The target is an SGNH hydrolase-type esterase domain-containing protein from Alphaproteobacteria, and the sequence shown may be a single domain of it. Its binding site consists of loops and helical stretches that mix hydrophobic, polar and acidic side chains. The binder is a 115-residue nanobody, numbered sequentially along its chain rather than by an antibody scheme.

Target sequence: MGGASAHADEAKRILVFGDSNSWGWKAKLEAFPVERFGDDERWAGVMATGLGEDYTVIVDGLNGRTTDLDFGEDLGALAAEDFNGAKDLPEVLAKNLPLDLVVVMLGTNDAQAQFDRNADQVAQGAMHLVDIVRNINGGVLTTYGTPKVLLVTPPPMGDISKTPLSANMAGGVEISQQFADAFDRAAKLANVPVFDAGSVIGTSGIDGIHLTAEEHAILGKAVAKQIEAGVLVN

Starting nanobody: QVQLQESGGGLVQPGGSLRLSCAASGSIRSYYTLGWYRQPPGKQREWVATITPYNTTAYADSVKGRFAISRDNAKNTVYLQMNDLKPEDTAVYYCNAFNFTSNSWGQGTQVTVSS

Structure prediction before any mutation:
Amino acid sequence: MGGASAHADEAKRILVFGDSNSWGWKAKLEAFPVERFGDDERWAGVMATGLGEDYTVIVDGLNGRTTDLDFGEDLGALAAEDFNGAKDLPEVLAKNLPLDLVVVMLGTNDAQAQFDRNADQVAQGAMHLVDIVRNINGGVLTTYGTPKVLLVTPPPMGDISKTPLSANMAGGVEISQQFADAFDRAAKLANVPVFDAGSVIGTSGIDGIHLTAEEHAILGKAVAKQIEAGVLVN
Amino acid sequence: QVQLQESGGGLVQPGGSLRLSCAASGSIRSYYTLGWYRQPPGKQREWVATITPYNTTAYADSVKGRFAISRDNAKNTVYLQMNDLKPEDTAVYYCNAFNFTSNSWGQGTQVTVSS
């Protein structure tokens, strides 16, 4: 240790903030009830394995989470705003500080028919989350530093024609095909590191929305490489 | 937990029509999906149609253009209008409601299309 702060003697801390694809939704054609990949099979778990013991990865994924939109209706015991990433993220940050990095992968649920968003609007929702991370300072009664942020652009959706969820995602495939360009434009204007998940995976599973085991593995390894190559250094 | 009860099944000749109803014991406004599934004799249950709280719909390829799903929030009822029925539409039809915290199924109603 040599007299450095307690944080410097411990693993670097990374929060992954995401939706069903970070939660680990394992697709099937009936859709419900939802099945889940194991912790080490989900992309954030694969990332954690690739990074090794010098890192602690905290995963906060919620099925249905949007960037910054409330759902139109409460869903059972969950309020419409419980799905709104921008309303959740301050508490999630406060509970998990100190953090060295926040990795955000959200936007797929913004493309649902209920929200009437185009891809640039989805990217702006993601940038709202980046702004929340960049302005979080100290936490609750603490003085922790501001984490760095990596934006991961969700991959485009694939063939949704065979899933009941195609009703919810009507029009969303076309919107998601524009994510790479829209997120890249927004991230560059705001000088935000961005990694395009669509550059290494599609969404080729049986529902066209949720990652396969192979896509989880590829994405996790790719994001680990991004982190080791410089996100925390730069 | 909503309870669901299907009705409207029966015996019909090919080319005929039936309208299925699914009465819910509570509000259907808060369900992420409302849908119909069917189980043909000796086969696995299969998806037929979905409707959302915002009235977007989707259909399995085998029923597109012949079946129409609809909902009546005031009556807490989901409907499946089935037209141009074929022998392969013979199945037990199930209503389903899902809202992330509960997944409710009805008891099923038999539809038989006999030539």

However plausible, the structures and binding effects below are computed predictions, not measurements. Each round modifies the best design so far, called the baseline, and is judged against it. Initially, the nanobody's third binding loop (CDR3) rests Phe100 against the target's Gly64, Phe71 and Leu75, and Asn103 against the target's Phe32.

## Round 1: position 100

Changing the binder's phenylalanine 100 to tyrosine is expected to reduce affinity sharply. The variant yields no reliable model of the complex, so its contacts are unknown. An added hydroxyl may be awkward beside the target's hydrophobic Phe71 and Leu75 in this particular design, but that is conjecture. The baseline stays.

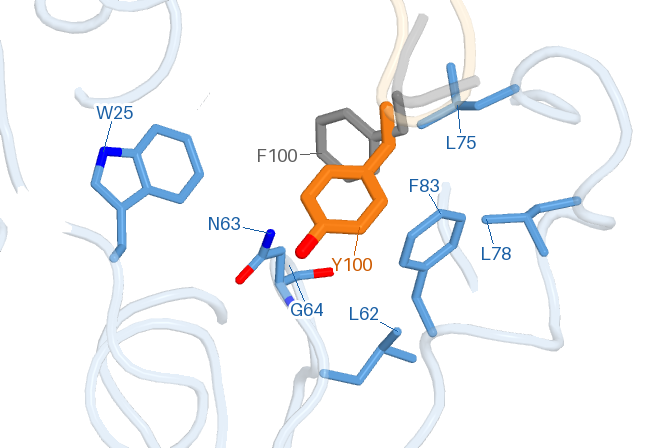
Phenylalanine 100 to tyrosine, overlaid on the earlier pose near target Gly64, Leu75 and Phe83, with the old side chain gray, the new one orange and target residues blue. The close-ups each come from a single predicted structure, whose polar contacts are dashed; the discussion ignores those that don't recur across predictions.

## Round 2: position 99

In CDR3, asparagine 99 to aspartate is expected to enhance affinity. The asparagine has no consistent partner, whereas the aspartate lies against the target's Leu75 and Gly76. The binder also brings Tyr32 onto target Leu165 and Thr101 onto target Ala77. No salt bridge appears for the new charge, so the benefit may come from better seating of the loops. This variant becomes the baseline.

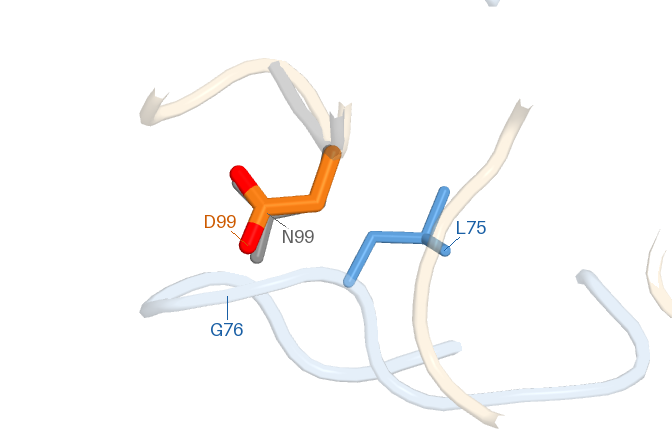
Asparagine 99 to aspartate, with target Leu75 and Gly76.

## Round 3: positions 29, 99 and 102

Three edits, arginine 29 to serine, aspartate 99 to asparagine and serine 102 to aspartate, are together expected to reduce affinity greatly. No dependable pose emerges. Serine cannot keep the salt bridge from Arg29, in CDR1, to the target's Glu73, and the reversion undoes round 2. Position 102, previously without a stable contact, adds negative charge facing an already acidic site. Any of these could contribute, and none is kept.

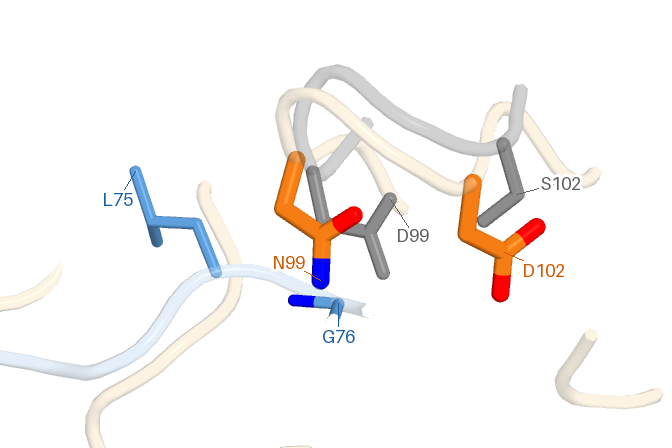
Aspartate 99 to asparagine and serine 102 to aspartate, overlaid on the earlier pose with target Leu75 and Gly76.

## Round 4: position 100

With phenylalanine 100 to asparagine, affinity is expected to fall. The ring's contacts with target Phe71, Leu75 and Phe83 give way to a hydrogen bond to the Leu75 backbone and a contact with Gly76. The binder's Tyr32 also leaves target Phe71 and Gln112, although it and Thr33 now meet target Phe32. A small amide apparently cannot replace the buried aromatic surface, and Phe100 remains.

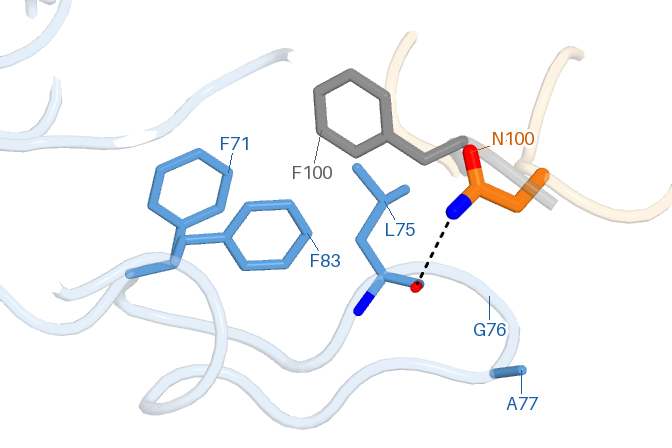
Phenylalanine 100 to asparagine, with target Phe71, Leu75, Gly76 and Phe83.

## Round 5: position 33

A large gain in affinity is expected from threonine 33 to asparagine, in CDR1. Threonine only grazes the target's Phe32, Leu165 and Asn168, while asparagine hydrogen-bonds to Asn168, probably helped by its longer polar reach. In CDR2, Thr56 gains target Ala170, while Thr50 and Tyr54 lose hydrogen bonds to the backbone of target Pro164 and Gly72, respectively. The edit joins the baseline.

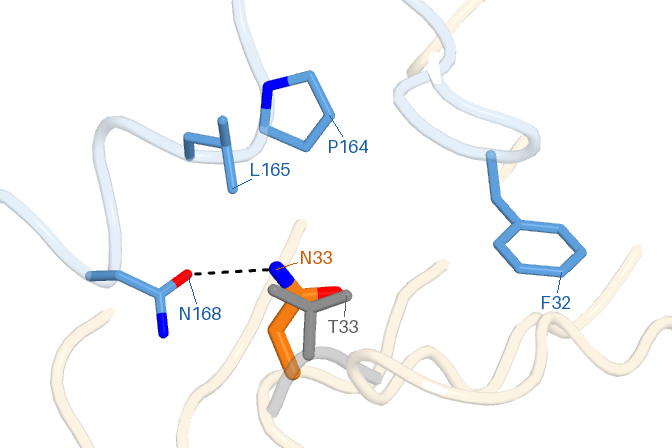
Threonine 33 to asparagine, with target Phe32, Leu165 and Asn168.

## Round 6: position 53

Proline 53 to leucine, in CDR2, is expected to reduce affinity. Proline makes no lasting contact, and leucine merely brushes target Glu73 and Leu75. The binder's Tyr54 and Thr101 gain hydrogen bonds to the target backbone, but its Tyr32 loses contact with target Leu165 and a backbone hydrogen bond to Asn168, and its Thr56 leaves Ala170. In this setting, the loop may shift unfavorably without proline. The edit is dropped.

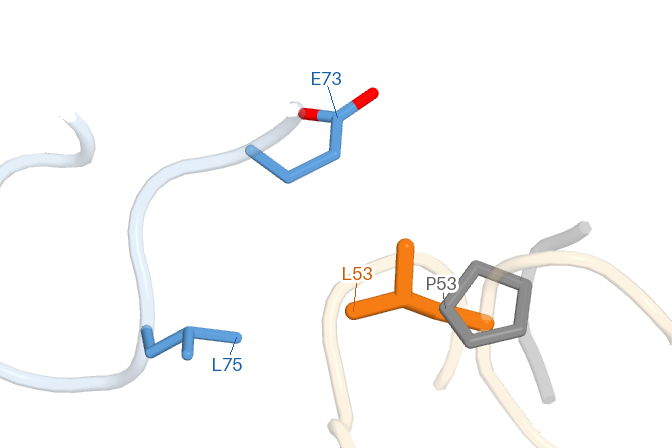
Proline 53 to leucine, with target Glu73 and Leu75.

## Round 7: position 100

Replacing phenylalanine 100 with proline is expected to cause a steep drop in affinity. Proline touches target Leu75 and Gly76 but gives up Gly64, Phe71 and Phe83. The binder's Tyr32 loses target Gln112 and Leu165, although its Tyr37 gains Glu30. The compact ring probably leaves the hydrophobic patch uncovered and may also distort CDR3. The baseline is unchanged.

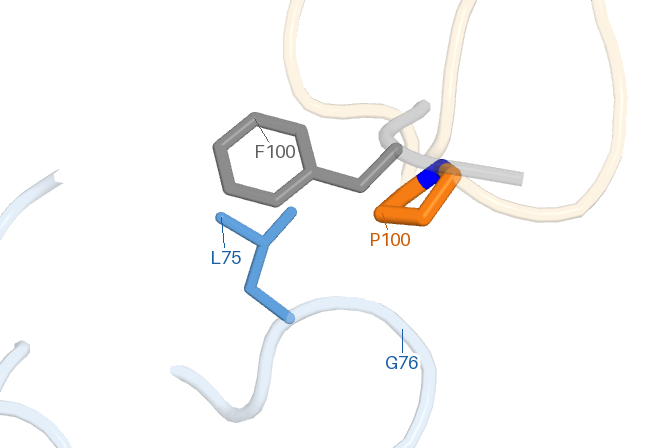
Phenylalanine 100 to proline, with the old binder overlaid on the new pose beside target Leu75 and Gly76.

## Round 8: position 52

Threonine 52 to serine, in CDR2, is expected to reduce affinity markedly. Threonine sits against target Ala167 and Asn168, which serine scarcely reaches. The binder also loses contacts from Tyr32 to target Gln112 and from Thr56 to Ala170. With its present neighbors, position 52 seems to need the methyl group to stay seated, and the baseline keeps threonine.

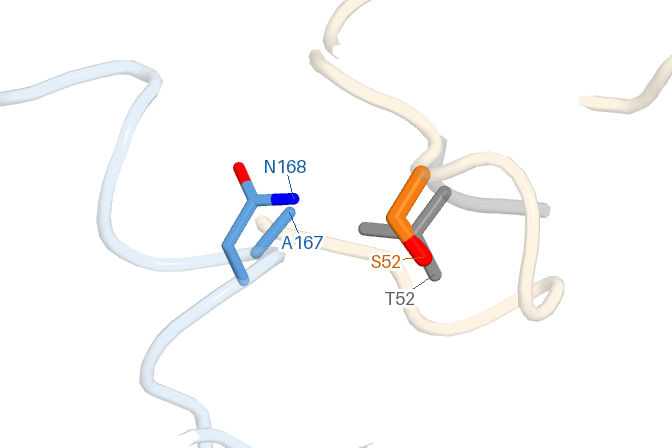
Threonine 52 to serine, with target Ala167 and Asn168.

## Round 9: position 33

For asparagine 33 to tyrosine, the expectation is much lower affinity. Tyrosine still hydrogen-bonds to target Asn168 and adds packing against Phe32, Leu165 and Asn168. However, the binder's adjacent Tyr32 loses target Gln112, Leu165 and its backbone bond to Asn168. The bulky ring appears to gain contacts by displacing its neighbor, so Asn33 stays.

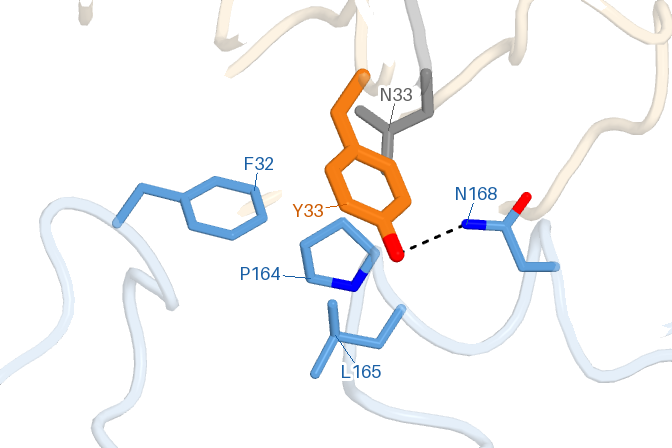
Asparagine 33 to tyrosine, with target Phe32, Pro164, Leu165 and Asn168.

## Round 10: positions 29, 50 and 100

Combining arginine 29 to lysine, threonine 50 to tryptophan and phenylalanine 100 to valine is expected to reduce affinity severely. Lysine keeps the charge but loses the salt bridge to target Glu73. Tryptophan retains target Pro164 and trades Ala167 for Phe32. Valine meets target Leu75 and Leu78 but neither Phe71 nor Phe83, and the binder's Tyr32 loses the same contacts as in round 9. No single edit can be blamed, and all are discarded.

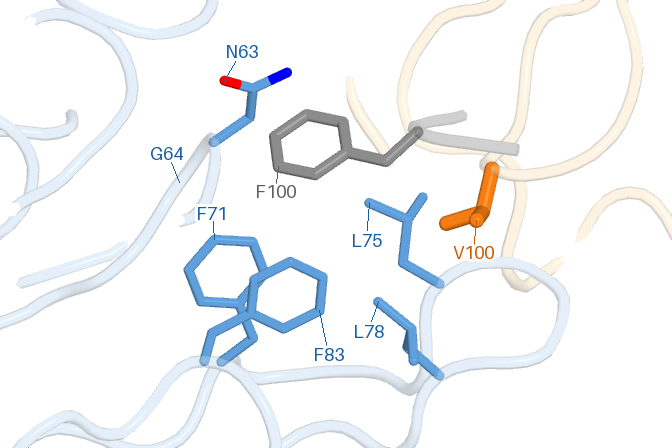
Phenylalanine 100 to valine, with target Phe71, Leu75, Leu78 and Phe83.

## Round 11: positions 52, 53 and 54

Together, threonine 52 to serine, proline 53 to leucine and tyrosine 54 to serine are expected to enhance affinity. Ser52 now holds against target Ala167 and Asn168, and Leu53 reaches Gln114. Ser54 retains target Gln114 but gives up the tyrosine's contact with Ala113 and hydrogen bond to Asn168.

The first two edits were each unfavorable alone. Removing the large ring may let CDR2 settle differently, but Ser54 is never tested by itself, so the credit belongs to the combination. All three enter the baseline.

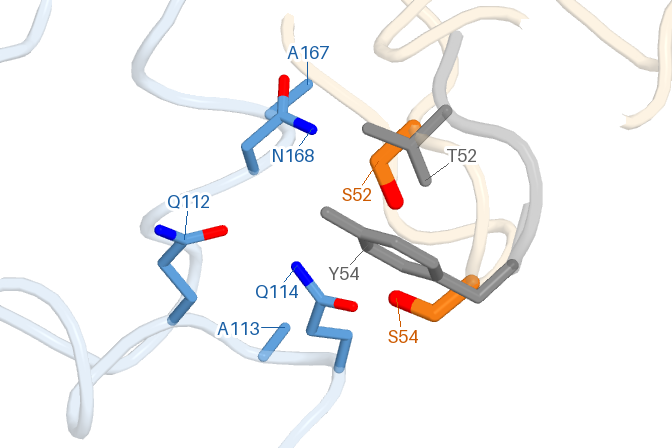
Tyrosine 54 to serine and threonine 52 to serine, with target Ala113, Gln114, Ala167 and Asn168.

## Round 12: positions 50, 98 and 99

Affinity is expected to decline steeply with threonine 50 to isoleucine, phenylalanine 98 to methionine and aspartate 99 to valine. Isoleucine preserves contact with target Pro164 and Ala167, while methionine only skims the target's Phe32, against which Phe98 packs. Valine rests on target Leu75, which Asp99 only grazes in this baseline. Losing the aromatic pairing or the aspartate could matter, but the effects cannot be separated. None carries forward.

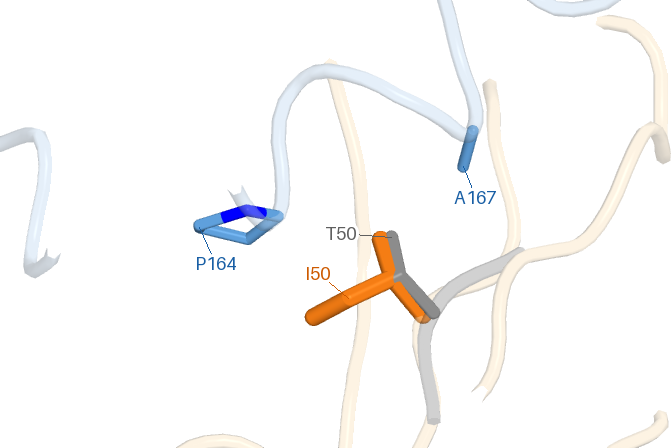
Threonine 50 to isoleucine, with target Pro164 and Ala167.

## Round 13: positions 30, 54 and 101

Serine 30 to glutamate, serine 54 to asparagine and threonine 101 to tyrosine are jointly expected to reduce affinity substantially. Glu30 and Tyr101 turn glancing contacts into packing on target Asp74 and Ala77, respectively, and Asn54 keeps Gln114. The binder's Thr56 loses target Ala170. Repulsion between the new glutamate and Asp74 is plausible, but the contacts do not clearly explain so large a loss. The baseline holds.

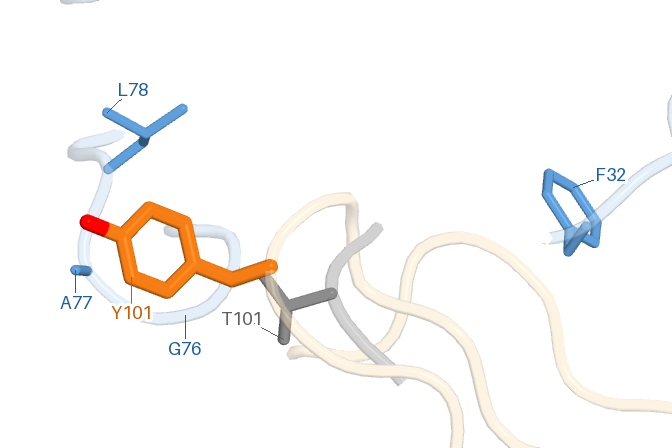
Threonine 101 to tyrosine, with target Phe32, Gly76, Ala77 and Leu78.

## Round 14: positions 30, 59 and 100

Serine 30 to asparagine, tyrosine 59 to threonine and phenylalanine 100 to tyrosine are expected to leave affinity about the same. Asn30 hydrogen-bonds to the backbone of target Asp74, while Thr59 loses a faint contact with Ser161. Tyr100 covers target Gly64, Phe71, Leu75 and Phe83. In contrast to round 1, tyrosine is accommodated, perhaps because the interface is now better supported or the accompanying edits offset its cost. The baseline is retained.

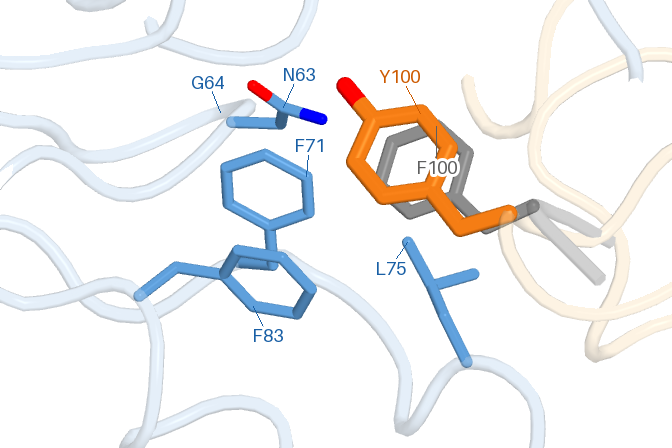
Phenylalanine 100 to tyrosine, with target Gly64, Phe71, Leu75 and Phe83.

## The final design and the target's preferences

The best design is that of round 11, with Asn33, Ser52, Leu53, Ser54 and Asp99. Its interface is confidently modelled, and its affinity is expected to be far higher than that of the starting nanobody.

Final nanobody: QVQLQESGGGLVQPGGSLRLSCAASGSIRSYYNLGWYRQPPGKQREWVATISLSNTTAYADSVKGRFAISRDNAKNTVYLQMNDLKPEDTAVYYCNAFDFTSNSWGQGTQVTVSS

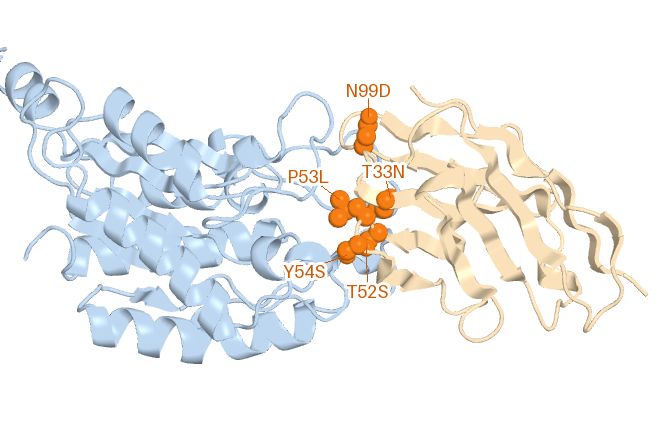
The final complex, with the target pale blue, the binder pale orange and side chains that differ from the start as orange spheres.

The predictions favor an aromatic ring at binder position 100, most dependably phenylalanine, over target Phe71, Leu75 and Phe83. They favor a compact amide at position 33 that bonds to target Asn168 and leaves room for the binder's Tyr32. That tyrosine spans target Phe71, Leu75, Gln112, Leu165 and Asn168, and loses contacts in many unfavorable variants. Aspartate is preferred to asparagine at position 99.

In CDR2, Ser52, Leu53 and Ser54 are favored as a set against target Gln114, Ala167 and Asn168. The binder's Trp47, Thr50, Thr56 and Ala58 line the target stretch from Lys162 to Ala170. The binder's Arg29 pairs with target Glu73 and its Phe98 with target Phe32; both seem worth keeping, although neither is changed in isolation.

The predictions argue against small or non-aromatic residues at position 100, a bulky ring at 33, and introducing Ser52 or Leu53 alone. More tentatively, they discourage an acidic side chain beside the target's Asp74, and any edit that gains contacts by unseating the binder's Tyr32.